# A helical minibinder against cyclin-dependent kinase-like 2

The target was cyclin-dependent kinase-like 2, a protein kinase, modelled with this sequence: MERYESLGPVGEGSYGIVLKCRHRDSGRLVAIKKFLDSDQDKTVKKIALREVKLLRQLRHDNLVNLLEVWKRRHRWYLVFEFVDRTLLEDLEQNPNGLDLSTCRTYLFQVLRAVDFCHQQNVIHRDIKPENILISRDSVVKLCDFGFARTILSPSEGGVYTDYVATRWYRAPELLVGDIKYGKPVDVWALGCLVIEMLTGQPLFPGDSDLDQIFHIVR

The starting design was a 65-residue minibinder: MRRLSKEEKKKLYDKFSYAFKLVKDFFRDVVDEEFGDDGDRYRSFLEEFLPQFKRFEDFLKRLVE

Backbone model:
Amino acid sequence: MERYESLGPVGEGSYGIVLKCRHRDSGRLVAIKKFLDSDQDKTVKKIALREVKLLRQLRHDNLVNLLEVWKRRHRWYLVFEFVDRTLLEDLEQNPNGLDLSTCRTYLFQVLRAVDFCHQQNVIHRDIKPENILISRDSVVKLCDFGFARTILSPSEGGVYTDYVATRWYRAPELLVGDIKYGKPVDVWALGCLVIEMLTGQPLFPGDSDLDQIFHIVR
Amino acid sequence: MRRLSKEEKKKLYDKFSYAFKLVKDFFRDVVDEEFGDDGDRYRSFLEEFLPQFKRFEDFLKRLVE
């Protein structure tokens, strides 16, 4: 903590904030994910610990690299390599979509990341433009494993909540409350991502209430 | 929860069906020439993705009927 100088916030969420920081000795840029007070919200603690556990075991060129972890004053701090921008920022600057070459380049790298995770029996469950980081050299990195799950065995089927993923990219089985998630949930989100990259617009924006449709039919 | 009107259901179906066509056209036109591990990975993704979207398209079509 004291080894880093804050350069300002670069993201916010319900779990906390992300700060751009510089290591005081080396000058290395990092992103520090500062979680909300974990003593008041046990969900925040679960999310932080899950991300730490998974990112220590998952090392890949297209996954964000976790450098350090510490807890101070009841808050978790996760230090990541800094990556220039998100896919969301590119989409906001391109309301009619990205060119096809860019779409192809980004998609193949996200597929490498997701394929690696799935080979390790890990489902991300929150694939969306905010969680796709893009370096200045166009290297794409998947981030934010706080909602991810490991598929270990049938006896490990804990309670899955449908609040962990943004509604815009949820697979249909998540929308109907299916408690046995498979790898197809990430595949669905990737399909939605491709559509958004091509058109510049999310397929199912937040005004859509797909939950009602799925409940009516079932 | 609010029920969707028949017009809203039809609009959702048309939007999804068009988006699905765009993705299929992208796959055909841009990535058919990709070889090696990325090409294999991409085709494996298609094999999982296309049935999911097709099932959802069929679901939306039944909802309109």

The site was a largely helical, hydrophobic surface of the target, running from Leu100, Leu107 and Leu111, through Val187, Trp188, Gly191 and Ile195, to Leu203, Phe204 and Ile213. Charged target residues, including Arg104, Arg112 and Asp115, lined one side. The binder laid two helices across it, joined by a loop. All structures here were predicted, and every verdict on binding came from computed assessment of those models, not from measurement.

## The chain ends and helix 1

The first variant carried F59Y, and its predicted binding was stronger than that of the starting design. Late in the binder's helix 2, Phe59 had rested against target Ile213 and Val217, whereas the tyrosine lay against Ile216. Binder Phe56 also lost touch with target Phe204. Tyrosine keeps the ring and adds a hydroxyl, which may suit the edge of a hydrophobic patch, although these contacts did not clearly explain the gain. This variant became the current lead.

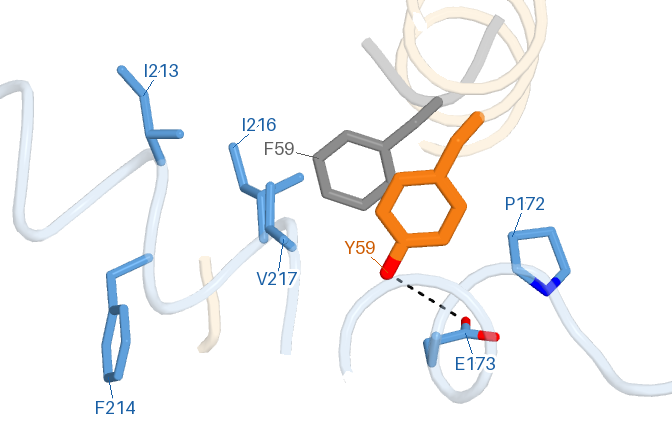
F59Y, with the old side chain in gray, the new one in orange, and target residues including Ile213, Ile216 and Val217 in blue. Throughout, dashed lines are the polar contacts of just the one model drawn; the text follows the consensus of the predictions, so the two can differ.

With A19R and L60I, predicted affinity fell sharply. Binder Ala19, in helix 1, had sat against target Ile195, and Leu60 against target Ile216. The variant could not be placed reliably on the target, so there were no new contacts to read. A long, charged arginine is plausibly a poor fit where a methyl group met a hydrophobic surface, but the isoleucine may have contributed.

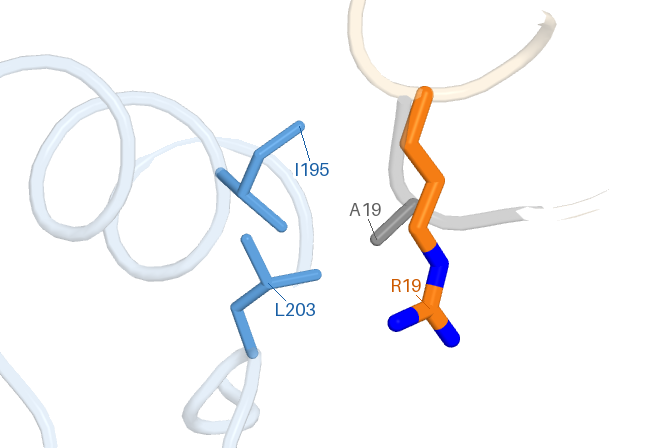
A19R beside target Ile195 and Leu203.

The pair L4V and F27V ranked lower than the current lead. In the binder's N-terminal loop, Val4 kept the leucine's contacts with target Gln212 and Ile216. In helix 1, Phe27 had leaned on target Leu107, while the valine only grazed Leu107 and Val194. The salt bridge from binder Asp38 to target Arg112 also disappeared. Lost bulk at position 27 was a reasonable suspect, though neither mutation was tested alone.

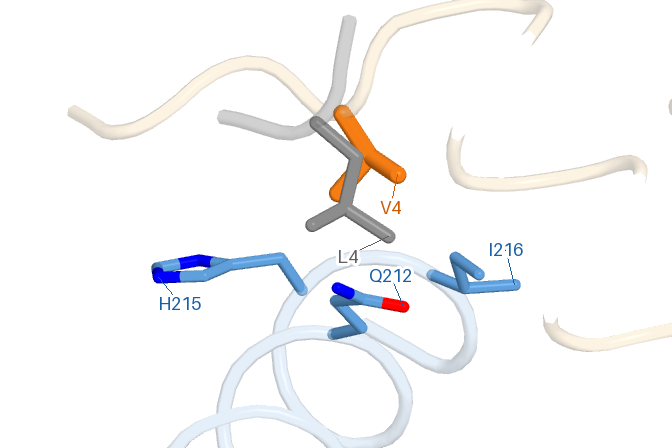
L4V with target Gln212, His215 and Ile216.

M1L on its own was predicted to be deleterious. The binder's first residue touched target His215 whether it was methionine or leucine, and the only contact lost was a distant one, between binder Phe53 and target Ile195. The local packing offered no good explanation.

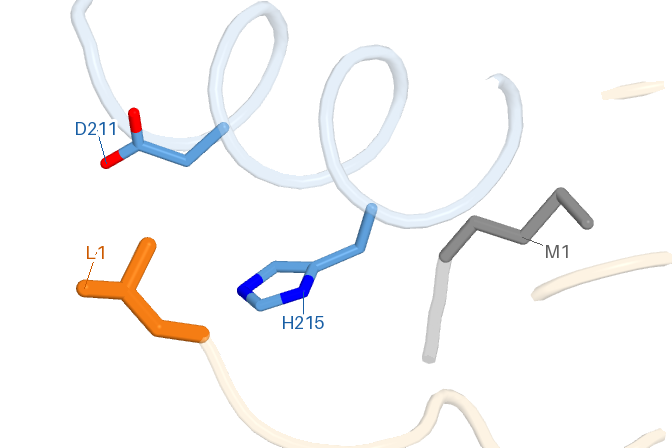
M1L near target Asp211 and His215, with the old binder laid onto the new pose.

## Helix 2 and the connecting loop

F53Q was predicted to be severely damaging. From the middle of helix 2, binder Phe53 had covered target Trp188, Gly191 and Ile195, and with glutamine there the model found no convincing binding mode. Glycine has no side chain, so it leaves a hollow on a helix that a neighbouring ring can fill. A polar amide would probably fill it poorly and be hard to bury there.

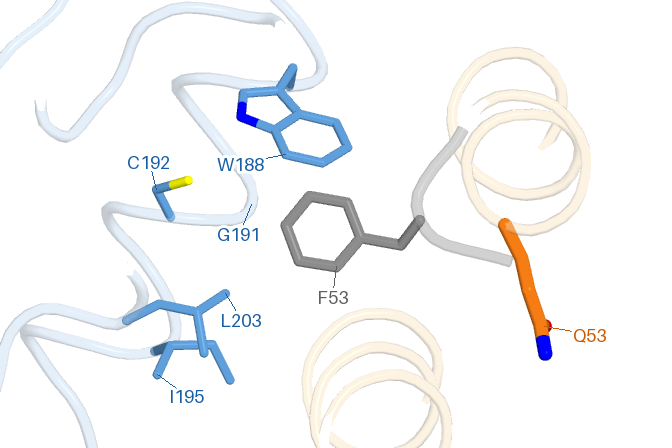
F53Q with target Trp188, Gly191, Cys192, Ile195 and Leu203.

Predicted binding was weaker with F45I. Earlier in helix 2, binder Phe45 had spanned target Leu111, Val187 and Leu190. Isoleucine kept Leu111 and touched Asp115 but no longer reached the other two, and binder Asp38 and Arg41 both parted from target Arg112. Hydrophobicity alone was evidently not enough, perhaps because the short, branched side chain lacked the reach of a ring.

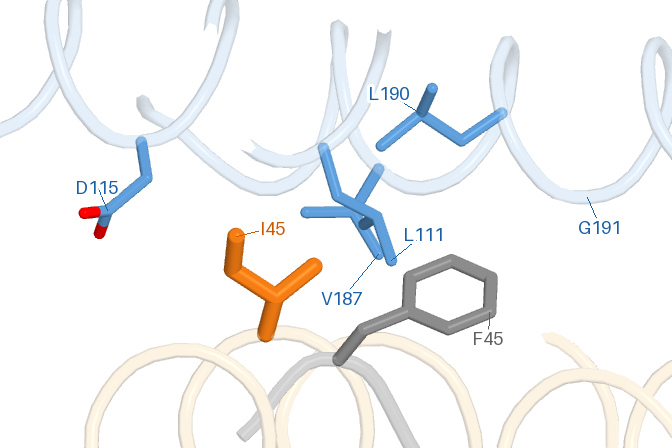
F45I among target Leu111, Asp115, Val187 and Leu190.

Together, E33Q and G39A were predicted to be advantageous. Glu33, in the binder's connecting loop, had formed a salt bridge with target Arg104, which the neutral glutamine merely brushed. Position 39, in helix 2, had no persistent contact with the target as glycine or alanine. The contacts therefore did not account for the improvement. Alanine favors a helix more than glycine does and may have steadied the binder, but the two effects were not separated. Both mutations joined F59Y in the current lead.

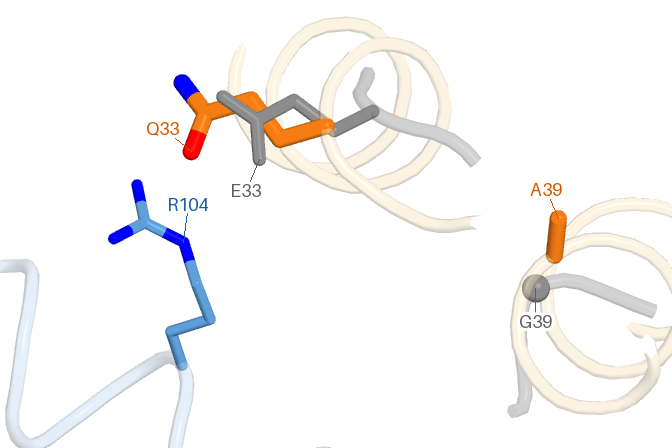
E33Q and G39A, shown with target Arg104.

The variant with F56L and L63I ranked far lower. Binder Phe56 had nestled among target Pro172, Leu175, Trp188 and Ile213, of which leucine retained only Leu175 and Trp188. Near the binder's C-terminus, Ile63 met target Ile216 just as Leu63 had. Binder Gln52 also lost its hydrogen bond to the backbone of target Pro184. The contacts pointed toward an underfilled pocket at position 56, without clearing the second mutation.

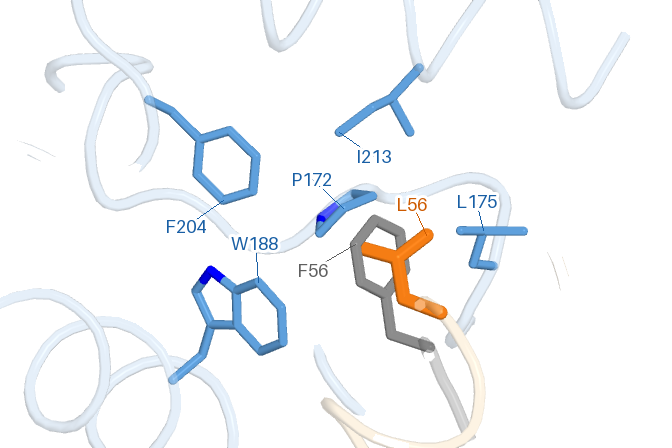
F56L with target Pro172, Leu175, Trp188, Phe204 and Ile213.

Combining F45Y with the reversion Y59F was predicted to be neutral. Binder Tyr45 gave up target Leu111 and Leu190 but stayed on Val187, reached His118 and hydrogen-bonded to Asp115. In the current lead, Tyr59 had a hydrogen bond to the backbone of target Val217; phenylalanine could not make it, and lay against Ile216 and Val217. The Asp38 salt bridge to target Arg112 was lost too. Gains and losses may have cancelled, so tyrosine at 45 looked acceptable only in this pairing. Neither mutation was kept.

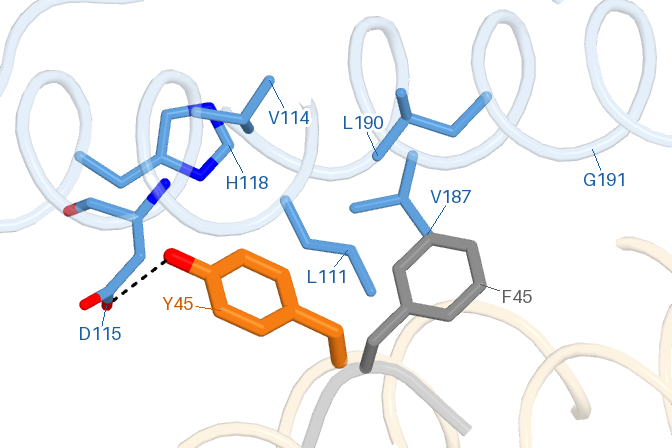
F45Y with target Leu111, Asp115, His118, Val187 and Leu190.

## The hydrophobic face and its rim

Predicted affinity fell with F26L and Y42P. In helix 1, binder Phe26 had been surrounded by target Leu100, Cys103, Arg104, Leu107, Val194 and Leu198, and leucine lost the first three. Binder Tyr42 had lain against target Leu107, Phe108 and Leu111, with a hydrogen bond to the Phe108 backbone, whereas proline made no lasting contact. Proline also lacks the amide hydrogen that helices rely on, so it may have disturbed helix 2. Either mutation could have explained the decline.

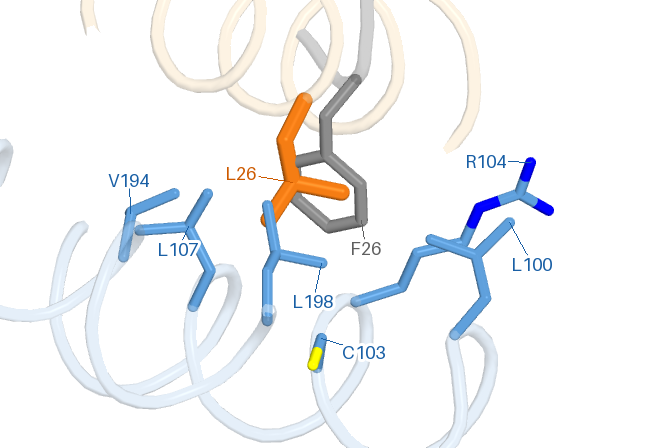
F26L with target Leu100, Cys103, Arg104, Leu107, Val194 and Leu198.

F16M with F56M gave much weaker predicted binding. In the binder's helix 1, Phe16 had touched target Leu203 and Phe204, and methionine kept only Phe204. Met56 held on to target Pro172 but lost Leu175, Trp188 and Ile213. The hydrogen bonds from binder Gln52 and Tyr59 to the target backbone also vanished. Flexible thioethers apparently could not replace these broad, rigid rings. As with leucine, removing the ring at 56 accompanied a large drop, but again alongside another mutation.

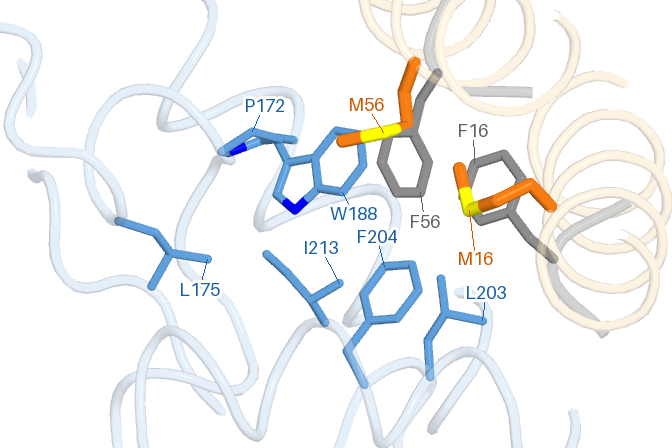
F56M and F16M with target Pro172, Leu175, Trp188, Leu203, Phe204 and Ile213.

D29E was predicted to be tolerated, ranking about level with the current lead. Binder Asp29, at the end of helix 1, had no stable partner on the target, and the longer glutamate only skimmed Leu100, as might be expected of a peripheral position. Binder Tyr59 lost its hydrogen bond to target Val217 at no evident cost, suggesting that this bond mattered little. The mutation was not retained.

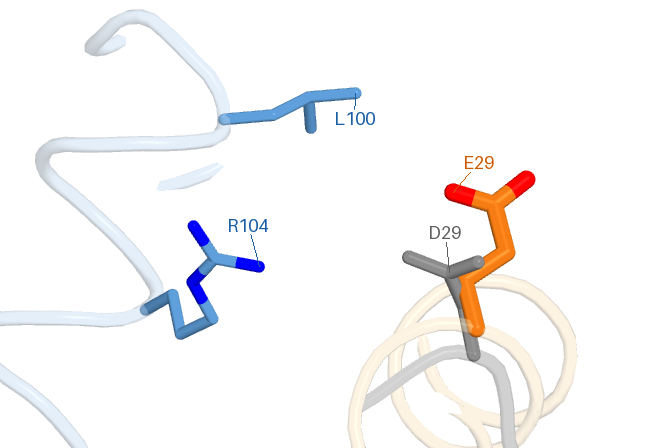
D29E near target Leu100 and Arg104.

## The middle of the two helices

The combination of F45R and R55M was predicted to be strongly deleterious. Binder Arg45 formed a salt bridge with target Asp115 but abandoned Leu111, Val187 and Leu190. Further along helix 2, Arg55 had rested on target Leu175, while methionine found no regular partner. The bridge from binder Asp38 to target Arg112 broke as well. An ion pair at the rim, competing with water, probably could not repay the lost packing.

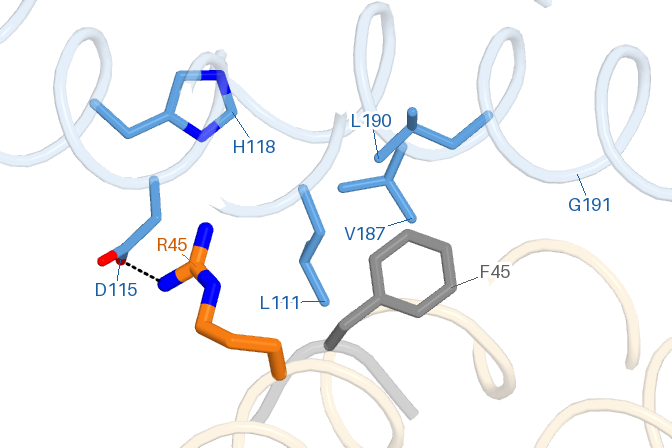
F45R with target Leu111, Asp115, His118, Val187 and Leu190.

Paired instead with L63F, F45R again ranked far below the current lead. Binder Arg45 bridged to target Asp115 and added a hydrogen bond to His118, but still missed the hydrophobic patch. Phe63 kept the leucine's contact with target Ile216, and the binder as a whole shifted. Two large losses with different companions made arginine at 45 the likely common cause.

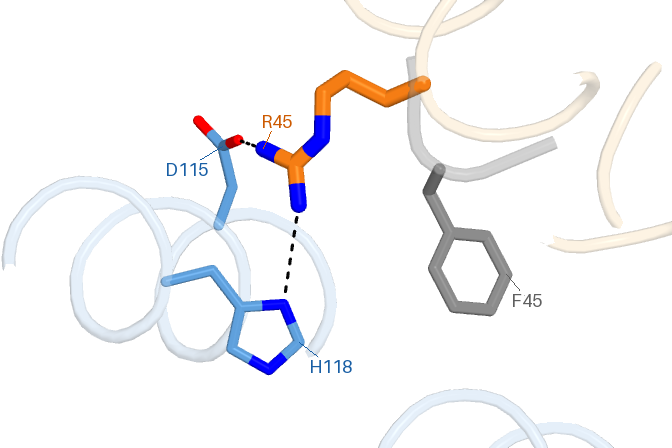
F45R beside target Asp115 and His118, with the old binder laid onto the new pose.

Predicted affinity fell steeply with L22Q and F45H. In helix 1, binder Leu22 had made only glancing contact with target Leu198 and Thr199, and glutamine was similarly tenuous against Ile195. Binder His45 hydrogen-bonded to target Asp115 and touched His118, leaving Leu111, Val187 and Leu190, and the binder again moved. Histidine, arginine and isoleucine had all lost target Val187, whereas tyrosine had kept it. That pattern suggested a preference for a six-membered ring at 45, though Gln22 may have added to this loss.

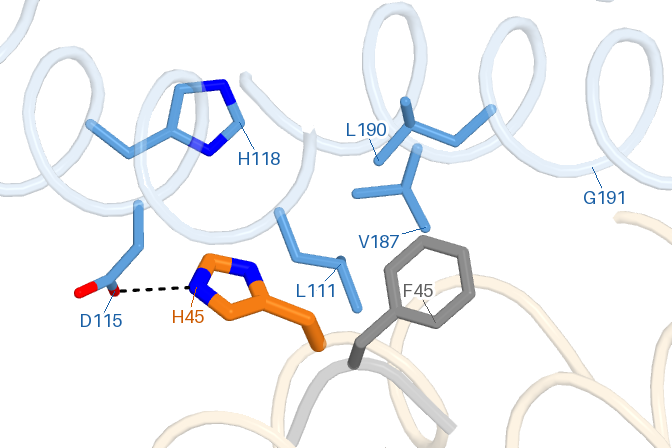
F45H with target Leu111, Asp115, His118, Val187 and Leu190.

V23A together with F49M was predicted to be beneficial. In helix 1, binder Val23 had touched target Val194 and Ile195, and alanine kept only Ile195. In helix 2, Met49 preserved the phenylalanine's contacts with target Val187 and Gly191. Binder Glu48 gained target Pro184, while Phe26 and Phe27 lost target Leu107 and Arg41 lost target Leu111. Smaller or more pliable side chains may have let the helices settle more comfortably, but the contacts did not establish this or show which mutation helped. Both were carried forward.

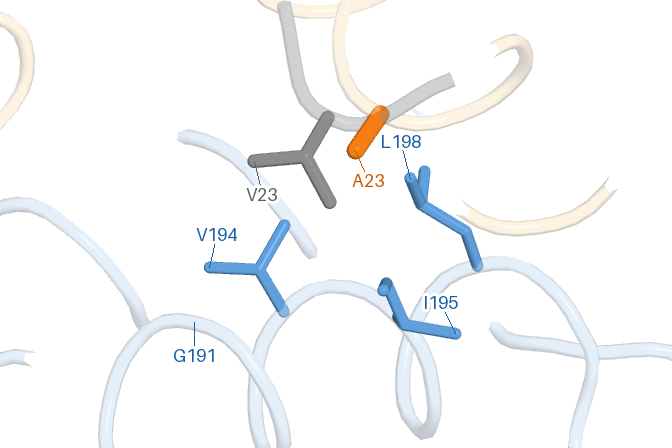
V23A with target Gly191, Val194, Ile195 and Leu198.

## What the target wants

That last variant was the best overall. It carried V23A, E33Q, G39A, F49M and F59Y, had a confidently modelled interface, and showed far stronger predicted binding than the starting design.

Its sequence was: MRRLSKEEKKKLYDKFSYAFKLAKDFFRDVVDQEFGDDADRYRSFLEEMLPQFKRFEDYLKRLVE

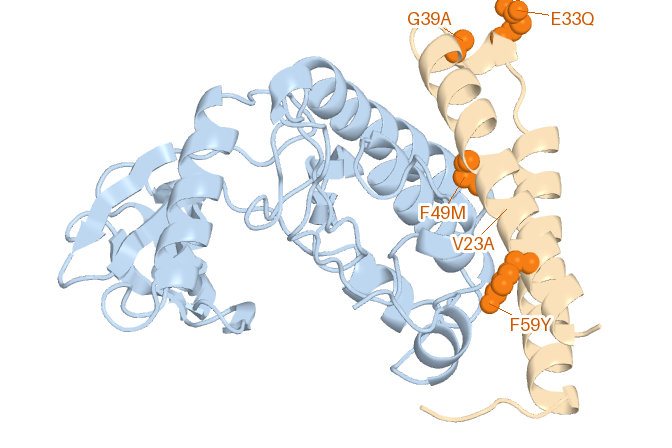
The final complex, with the target in pale blue, the binder in pale orange, and side chains that differ from the start as orange spheres.

The predictions favored aromatic rings along the binder's helix 2: Phe45 across target Leu111, Val187 and Leu190, Phe53 over target Trp188, Gly191 and Ile195, and Phe56 among target Pro172, Trp188, Phe204 and Ile213. Single mutations supported positions 45 and 53 directly. The case for Phe56 rested on paired mutations, as did that for binder Phe16 by target Leu203 and Phe204, Phe26 by target Leu100 and Leu198, Phe27 by target Val194, and Tyr42 by target Phe108.

Bulk was not favored everywhere. The best model had alanines at binder positions 19 and 23 facing target Ile195, and a flexible methionine at 49. Toward the edges, the predictions preferred Tyr59, Met1 and the combination of Gln33 with Ala39. Salt bridges from binder Glu34, Asp38 and Arg41 to target Arg104, Arg112 and Asp115 remained, though none was tested by direct mutation.

Above all, the predictions argued against polar or charged side chains on the hydrophobic centre, aliphatic replacements for the rings at 45 and 56, and trading buried packing for a hydrogen bond or salt bridge at the rim.